The target is an ATPase with chaperone activity from Burkholderiales, or possibly one domain of it: MSDEYQIHVPPSFYALYTDARQRLTVPLAELRQRSELCEDLAQHLSERAAAQHFGTGASTGSVLADCLRGLQAGPVVTPAEAVWVVHRLAELLGWPFLEPDDGQASAGD

The starting binder is a nanobody, numbered sequentially along its chain: DVQLVESGGGLVQPGGSLRLSCAASESLSSIRVLAWYRQGPGEQRELVAVITNSGITAYADSVKGRFTISRDNAKNMVYLLMSNLRPEDTAVYYCNRIFAEPWGQGTQVTVSS

The two are predicted to dock like this:
């Protein structure tokens, strides 16, 4: 049975949908669907990002920033999910993530 | 490059339905996320719907509940079933891998009373 595998959601993705008291803000089934969508987006974008970086010489930071802007401009994911997707695709590629290089002063928050 | 060709557009009355088709030149199973976009007169191209290779879908709020994206990997086809069409749905519709270039010719949908 694959039911256990289908309900596994990364802790970092869970965190997007928990309130200050660590309670889910959406039904579990919705959380799982969002997690699968975002993982599939990250996998897809990792292939495109690698092609862009190696094919055009664009820096990893520039490529990740473009991916983030594209995700945030569209209606498919929330802003928090978009950041998660870019973190995940950077992880898949072994690239450094551009935060806080995006001008934010927070470190370790 | 995978070629994606759109078809099925036309003139339809408000409240009507159309099914757009997107034919792929290669196996769809190699494409993780497919999308329909649209561009209305004088508008920027906007993402309308996406479907993953596992079948998870997402939609723009403006079409949610009215449009359904689907894929048939056996036929190498992606579809957009549009129901309860409105004049504001008038646009050229494009099928592509999400965030990819280049764009095809698209298929014109005109909703006019």
């Amino acid at each position: 049975m694959s039911d256990e595998y289908q309900i596994h959601v990364p802790p970092s993705f869970y965190a997007l949908y928990t309130d200050a008291r660590q309670r889910l803000t959406v039904p579990l089934a919705e959380l799982r669907q969002r997690s699968e969508l975002c993982e599939d987006l990250a996998q897809h974008l990792s292939e495109r990002a690698a092609a862009q970086h190696f094919g055009t010489g664009a820096s990893t930071g520039s490529v990740l920033a473009d991916c983030l802007r594209g995700l945030q401009a569209g209606p498919v994911v929330t802003p928090a999910e978009a950041v998660w997707v870019v973190h995940r695709l950077a992880e898949l590629l072994g690239w450094p993530f551009l935060e806080p290089d995006d001008g934010q002063a927070s470190a370790g928050d | 490059d995978v070629q994606l060709v759109e078809s099925g557009g036309g003139l339809v009355q408000p409240g009507g339905s159309l099914r757009l088709s997107c034919a792929a030149s290669e196996s769809l199973s190699s494409i993780r996320v497919l999308a329909w976009y649209r561009q209305g007169p004088g508008e920027q191209r906007e993402l309308v719907a996406v479907i993953t290779n596992s079948g998870i879908t997402a939609y723009a709020d403006s079409v949610k509940g009215r449009f359904t994206i689907s894929r048939d990997n056996a036929k190498n086809m992606v579809y957009l079933l549009m129901s309860n069409l409105r004049p504001e749905d008038t646009a050229v519709y494009y099928c592509n891998r999400i965030f990819a270039e280049p764009w095809g010719q698209g298929t014109q949908v005109t909703v006019s009373s």

Every structure and binding outcome here is computed rather than measured.

## Step 1: Ser54Arg and Ile56Arg

Would the Ser54Arg, Ile56Arg variant bind the target less well than the starting design?

Prediction: No, it would bind far better, and it becomes the running best.

Both positions sit in the binder's CDR2, facing an acidic stretch of target helix. Ser54 hydrogen-bonds to the target's Asp40, whereas Arg54 forms a salt bridge there and hydrogen-bonds to the Glu36 backbone. Arg56 keeps isoleucine's packing against Glu36 and Leu37, reaches Gln33 and adds a salt bridge to Glu36. Complementary charge probably helps, though the credit belongs to the pair.

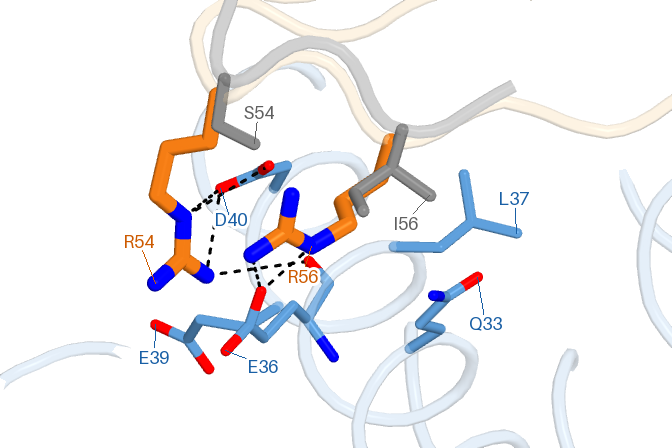
Ser54Arg and Ile56Arg near the target's Glu36 and Asp40, with old side chains gray, new ones orange and target residues blue. Only one of the repeated predictions is pictured each time, with dashes for its possible hydrogen bonds; the discussion ignores those that don't recur across predictions.

## Step 2: Ile98Thr

Does the Ile98Thr variant bind more tightly than the running best?

Prediction: No, less tightly.

In CDR3, Ile98 rests against the target's Leu41 and His44. Threonine has a backbone hydrogen bond to His44 but loses that packing, suggesting it is too small and polar for this spot.

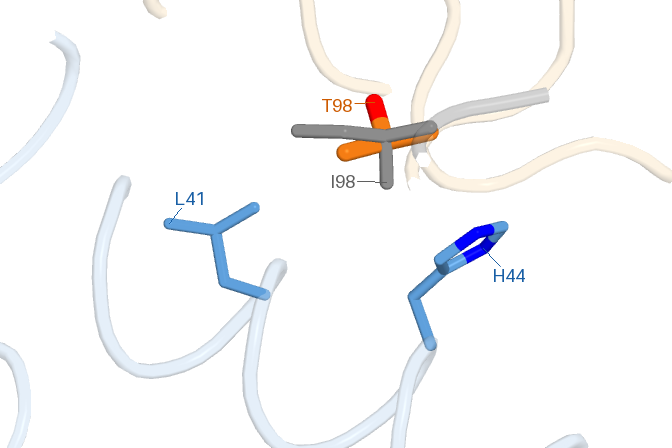
Ile98Thr beside the target's Leu41 and His44.

## Step 3: Asn53Pro

Does Asn53Pro push affinity up or down?

Prediction: Down, a long way.

Either residue at this CDR2 position only grazes the target's Asp40, and the binder's Arg56 slips off Leu37. Those contacts hardly explain so large a drop. Proline's rigid backbone may distort the loop.

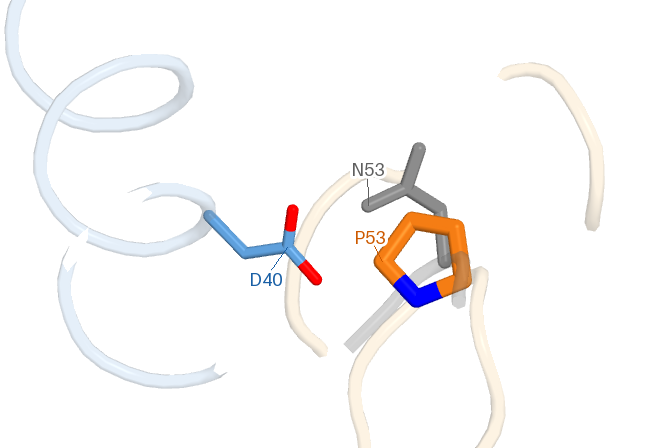
Asn53Pro near the target's Asp40.

## Step 4: Arg54Asp and Arg56Lys

We need a binder at least as good as the running best. Does the Arg54Asp, Arg56Lys variant clear that bar?

Prediction: No, it falls far short.

The arginines form salt bridges with the target's Asp40 and Glu36, but the variant has no reliable modelled placement to compare. Lysine preserves the positive charge, while aspartate would bring a negative one to an acidic surface, a plausible but unisolated cause.

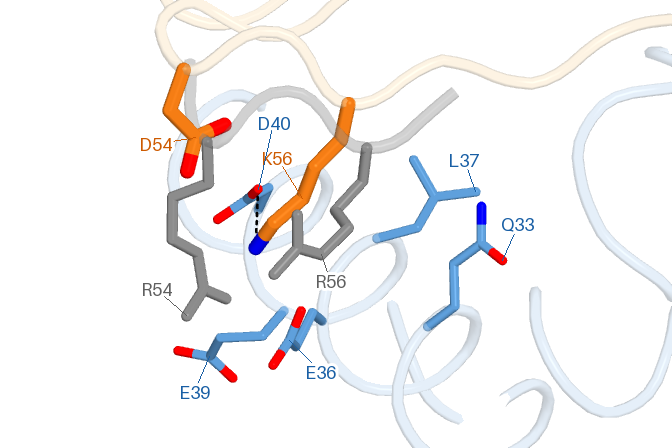
Arg54Asp and Arg56Lys with the target's Glu36, Glu39 and Asp40.

## Step 5: Val33Ile and Arg54Ser

Is Val33Ile with Arg54Ser a neutral change for binding?

Prediction: No, it's highly detrimental.

Val33, in CDR1, nestles against the target's Leu41 and His44. Isoleucine could crowd that site, and serine cannot supply Arg54's salt bridge. The complex is too uncertain to read contacts from, and neither replacement can be singled out.

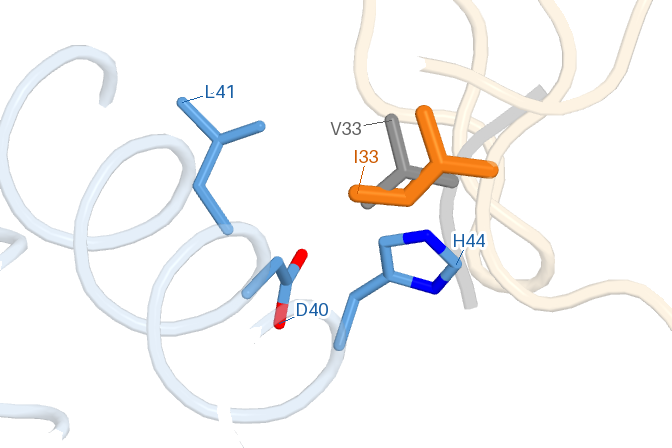
Val33Ile beside the target's Asp40, Leu41 and His44.

## Step 6: Ile98Phe

Say we engineer Ile98Phe into the binder. Gain, loss, or no real change?

Prediction: Gain. Phe98 joins the two arginines in the running best.

The ring keeps isoleucine's contacts with the target's Leu41 and His44 and extends to Leu45 and Leu71. Next door, the binder's Phe99 picks up Cys67. A larger nonpolar side chain seems to fill this leucine-rich patch more fully, consistent with threonine's poor showing.

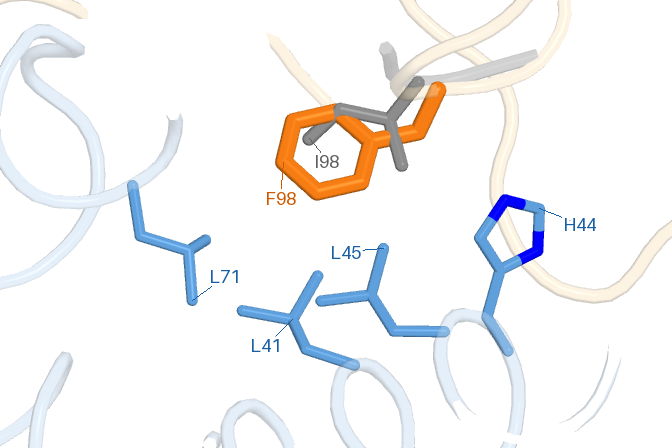
Ile98Phe among the target's Leu41, His44, Leu45 and Leu71.

## Step 7: Tyr59Phe and Phe98Tyr

Would the Tyr59Phe, Phe98Tyr variant bind less well than the running best?

Prediction: No, about as well. Neither replacement is kept.

Position 59, in CDR2, only skims the target's Pro75 with either ring. Tyr98 retains Leu41, His44 and Leu71 while trading Leu45 for Val76, so the aromatic packing largely survives.

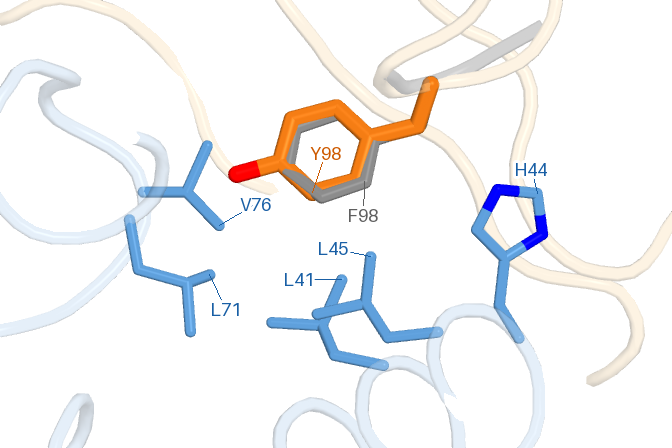
Phe98Tyr with the target's Leu41, His44, Leu45, Leu71 and Val76.

## Step 8: Arg32Leu and Val33Phe

Does the Arg32Leu, Val33Phe variant bind more tightly than the running best?

Prediction: No, much less tightly.

In CDR1, leucine gives up Arg32's salt bridge to the target's Glu47 and its contact with Gln43. Phe33 spreads onto Leu37 and Asp40, but the backbone hydrogen bond to His44 disappears, as does the binder's Thr52 bond to Asp40. Lost polar contacts and crowding could both contribute.

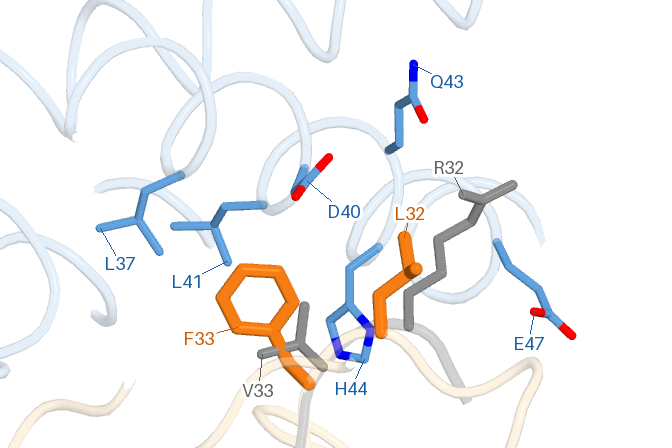
Arg32Leu and Val33Phe near the target's Asp40, His44 and Glu47.

## Step 9: Ala58Arg

Which way does Ala58Arg move affinity?

Prediction: Down.

Ala58, in CDR2, touches the target's Val76. Arginine also reaches Leu37, but comes close to the target's own Arg34, and hydrogen bonds from the binder's Thr52 and Arg54 are lost. Repulsion is a likely cause: positive charge does not suit every part of this helix.

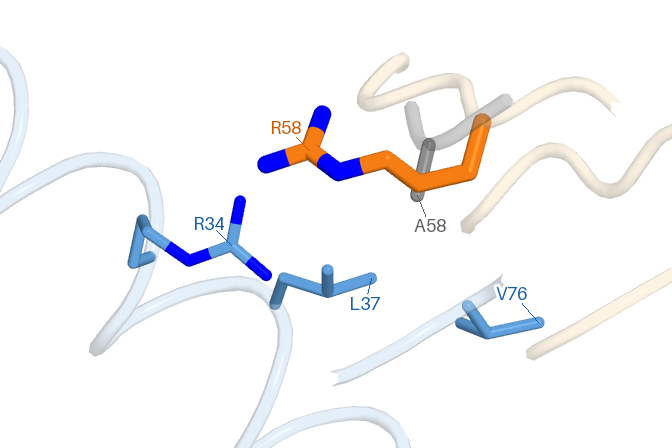
Ala58Arg near the target's Arg34, Leu37 and Val76.

## Step 10: Phe99Leu

Is the Phe99Leu variant at least as good as the running best?

Prediction: Yes, it roughly matches it, though Phe99 stays.

This CDR3 ring lies against the target's Leu45, Arg48, Cys67 and Gly70, and its backbone hydrogen-bonds to Arg48. Leucine holds only Leu45 and Gly70, so the remaining contacts appear dispensable.

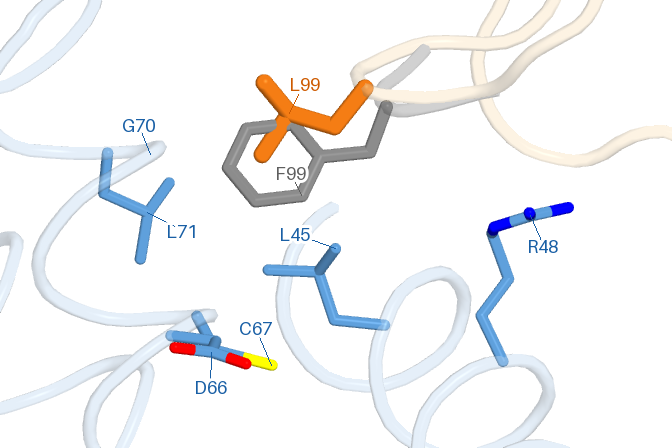
Phe99Leu with the target's Leu45, Arg48, Cys67 and Gly70.

## Step 11: Phe99Val

Is Phe99Val neutral as far as binding goes?

Prediction: Yes, neutral, so the running best stands.

Valine lets go of the target's Cys67 and Gly70 but keeps Leu45, Arg48 and the backbone hydrogen bond. All three residues here touch Leu45, which suggests modest nonpolar contact is enough.

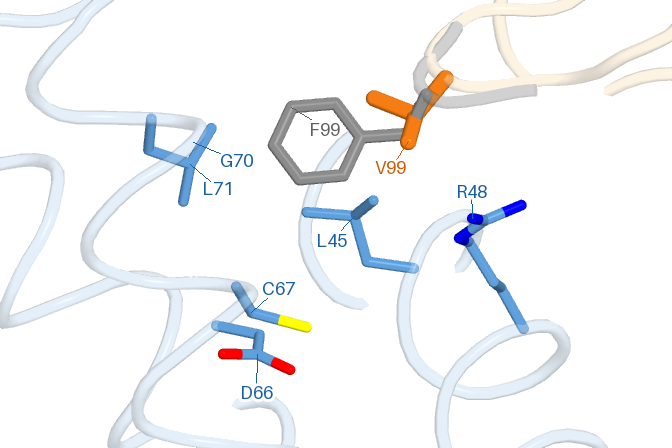
Phe99Val beside the target's Leu45 and Arg48.

## Step 12: Val50Phe

Say we introduce Val50Phe. Gain, loss, or no real change?

Prediction: A large loss.

Val50, in CDR2, meets the target's Val76, and phenylalanine adds Leu37 and Leu41. However, the binder's Ala60 leaves Pro75, Phe99 loses its hydrogen bond to Arg48, and the binder's Arg97 approaches that same positive residue. The ring may wedge the binder out of position.

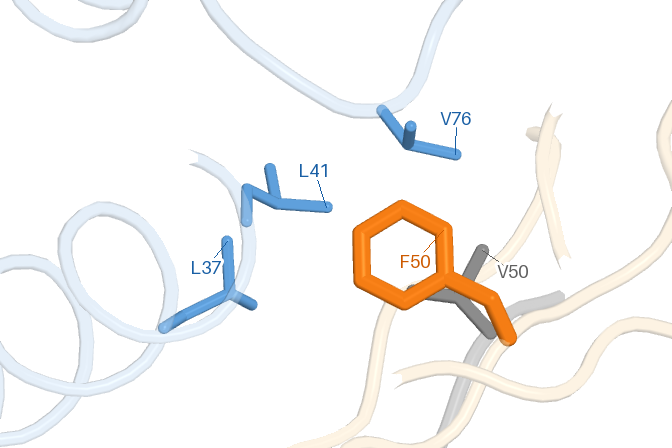
Val50Phe against the target's Leu37, Leu41 and Val76.

## Step 13: Arg32Pro

Would the Arg32Pro variant bind less well than the running best?

Prediction: Yes, less well.

Proline still touches the target's His44 but loses Gln43 and the salt bridge to Glu47, just as leucine does. A long polar side chain seems useful here, although proline may also strain CDR1.

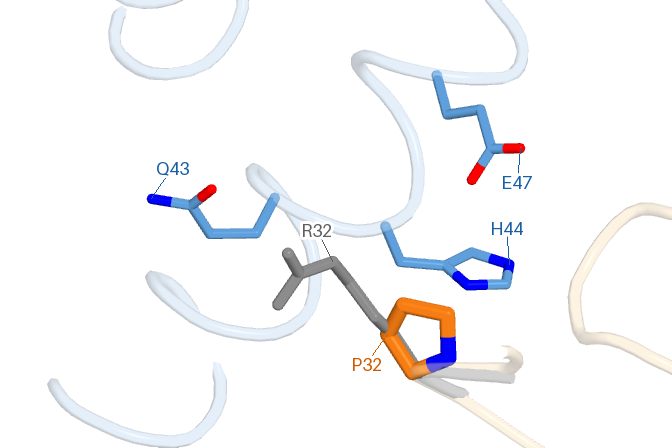
Arg32Pro near the target's Gln43, His44 and Glu47.

## Step 14: Arg32Gln and Arg56Trp

Does the Arg32Gln, Arg56Trp variant bind more tightly than the running best?

Prediction: No, about as tightly. Both arginines stay.

Gln32 keeps the packing on the target's Gln43 and His44 and reaches Glu47 with a hydrogen bond. Trp56 covers Gln33, Glu36 and Leu37 without a salt bridge, while the binder's Arg54 gains one to Glu36. These substitute contacts may explain why both charges can go.

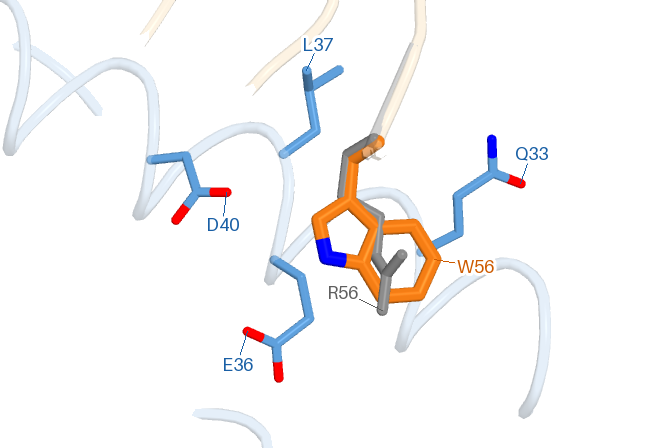
Arg56Trp over the target's Gln33, Glu36 and Leu37.

## Step 15: Ala58Trp

Does Ala58Trp send affinity up or down?

Prediction: Neither direction, it seems, and Ala58 remains.

Tryptophan keeps the target's Val76 and adds packing and a hydrogen bond to the Pro75 backbone. Meanwhile, the binder's Leu47, Val50 and Ala60 lose contacts with this target loop, so gains and losses may cancel. Since bulk is tolerated, arginine's trouble here looks more like charge.

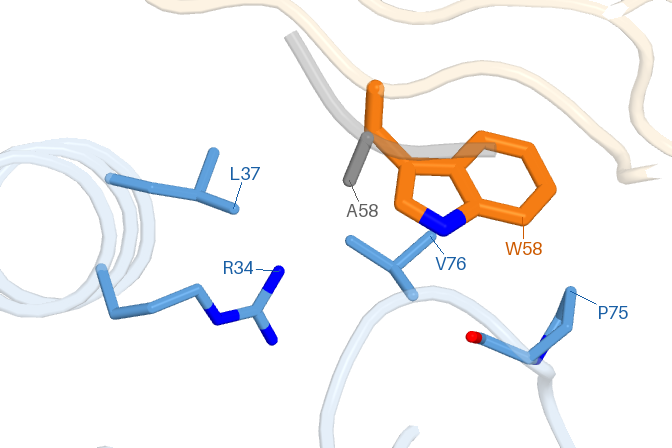
Ala58Trp beside the target's Pro75 and Val76.

## Step 16: Arg54Asp and Phe99Tyr

Does the Arg54Asp, Phe99Tyr variant at least equal the running best?

Prediction: No, it falls far short.

Tyr99 retains most of phenylalanine's contacts and adds hydrogen bonds to the target's Asp66. Asp54 replaces the salt bridge to Asp40 with two neighboring negative charges. Given position 99's tolerance elsewhere, aspartate is the likelier cause, though it is not tested alone.

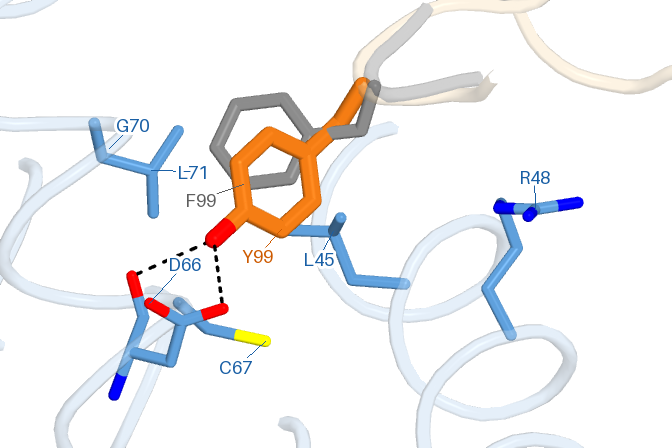
Phe99Tyr with the target's Leu45, Arg48, Asp66 and Cys67.

## Step 17: Tyr59His

Is Tyr59His a neutral change?

Prediction: Yes, neutral, and it is not carried forward.

Tyrosine brushes the target's Pro75 and Val76, and histidine only Pro75. This peripheral position probably has little to lose.

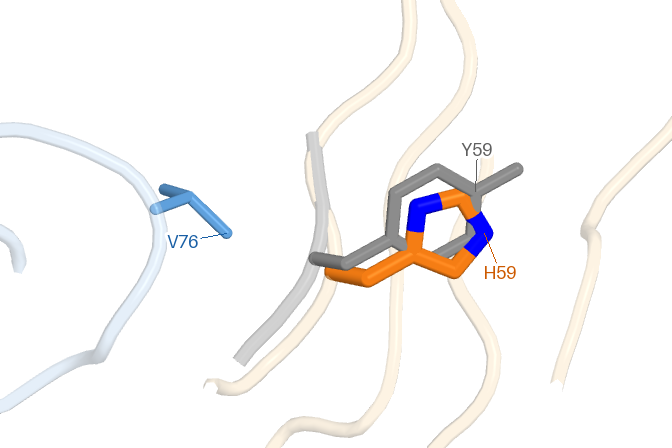
Tyr59His near the target's Val76.

## Step 18: Val33Asn

Say we build in Val33Asn. Gain, loss, or no real change?

Prediction: A large loss.

Asparagine keeps the contacts with the target's His44 and hydrogen-bonds to the Asp40 backbone, but loses Leu41. The new bond apparently cannot repay placing a polar group where valine packs against leucine.

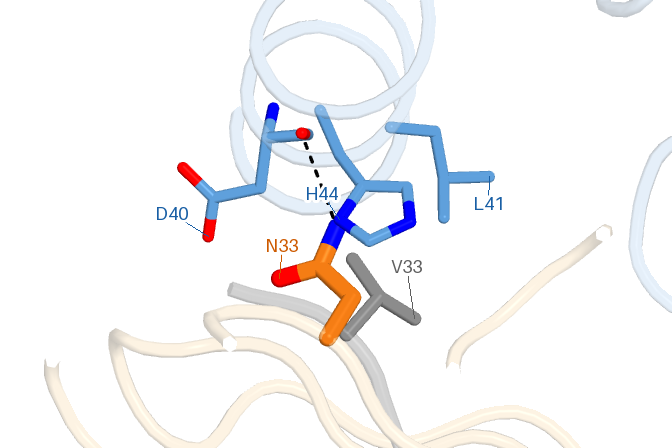
Val33Asn beside the target's Asp40, Leu41 and His44.

## What this target wants

The best design overall comes from step 6. It carries Ser54Arg, Ile56Arg and Ile98Phe, and is predicted to bind far better than the start, with a confidently modelled interface.

Its sequence is: DVQLVESGGGLVQPGGSLRLSCAASESLSSIRVLAWYRQGPGEQRELVAVITNRGRTAYADSVKGRFTISRDNAKNMVYLLMSNLRPEDTAVYYCNRFFAEPWGQGTQVTVSS

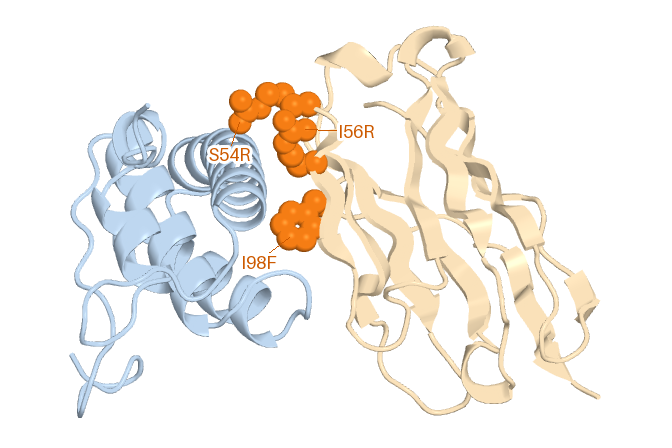
The final complex, with the target pale blue, the binder pale orange and side chains that differ from the start as orange spheres.

The predictions favor a binder that pairs positive charge at the target's Glu36 and Asp40 with nonpolar packing around Leu41, Leu45 and Leu71. On the binder, that means arginine at 54, which every sidestep drops at great cost, though always alongside another replacement. It also means an aromatic ring at 98 and compact valines at 33 and 50. Position 32 appears to want a long polar side chain reaching the target's Glu47, and 56 a large one covering Glu36 and Leu37. Binder positions 59 and 99 are forgiving.

The predictions argue against proline at binder positions 32 and 53, negative charge at 54, positive charge at 58, asparagine at 33, threonine at 98 and a bulky ring at 50. Extra contacts alone are no guide, as they can come at the expense of others across the interface.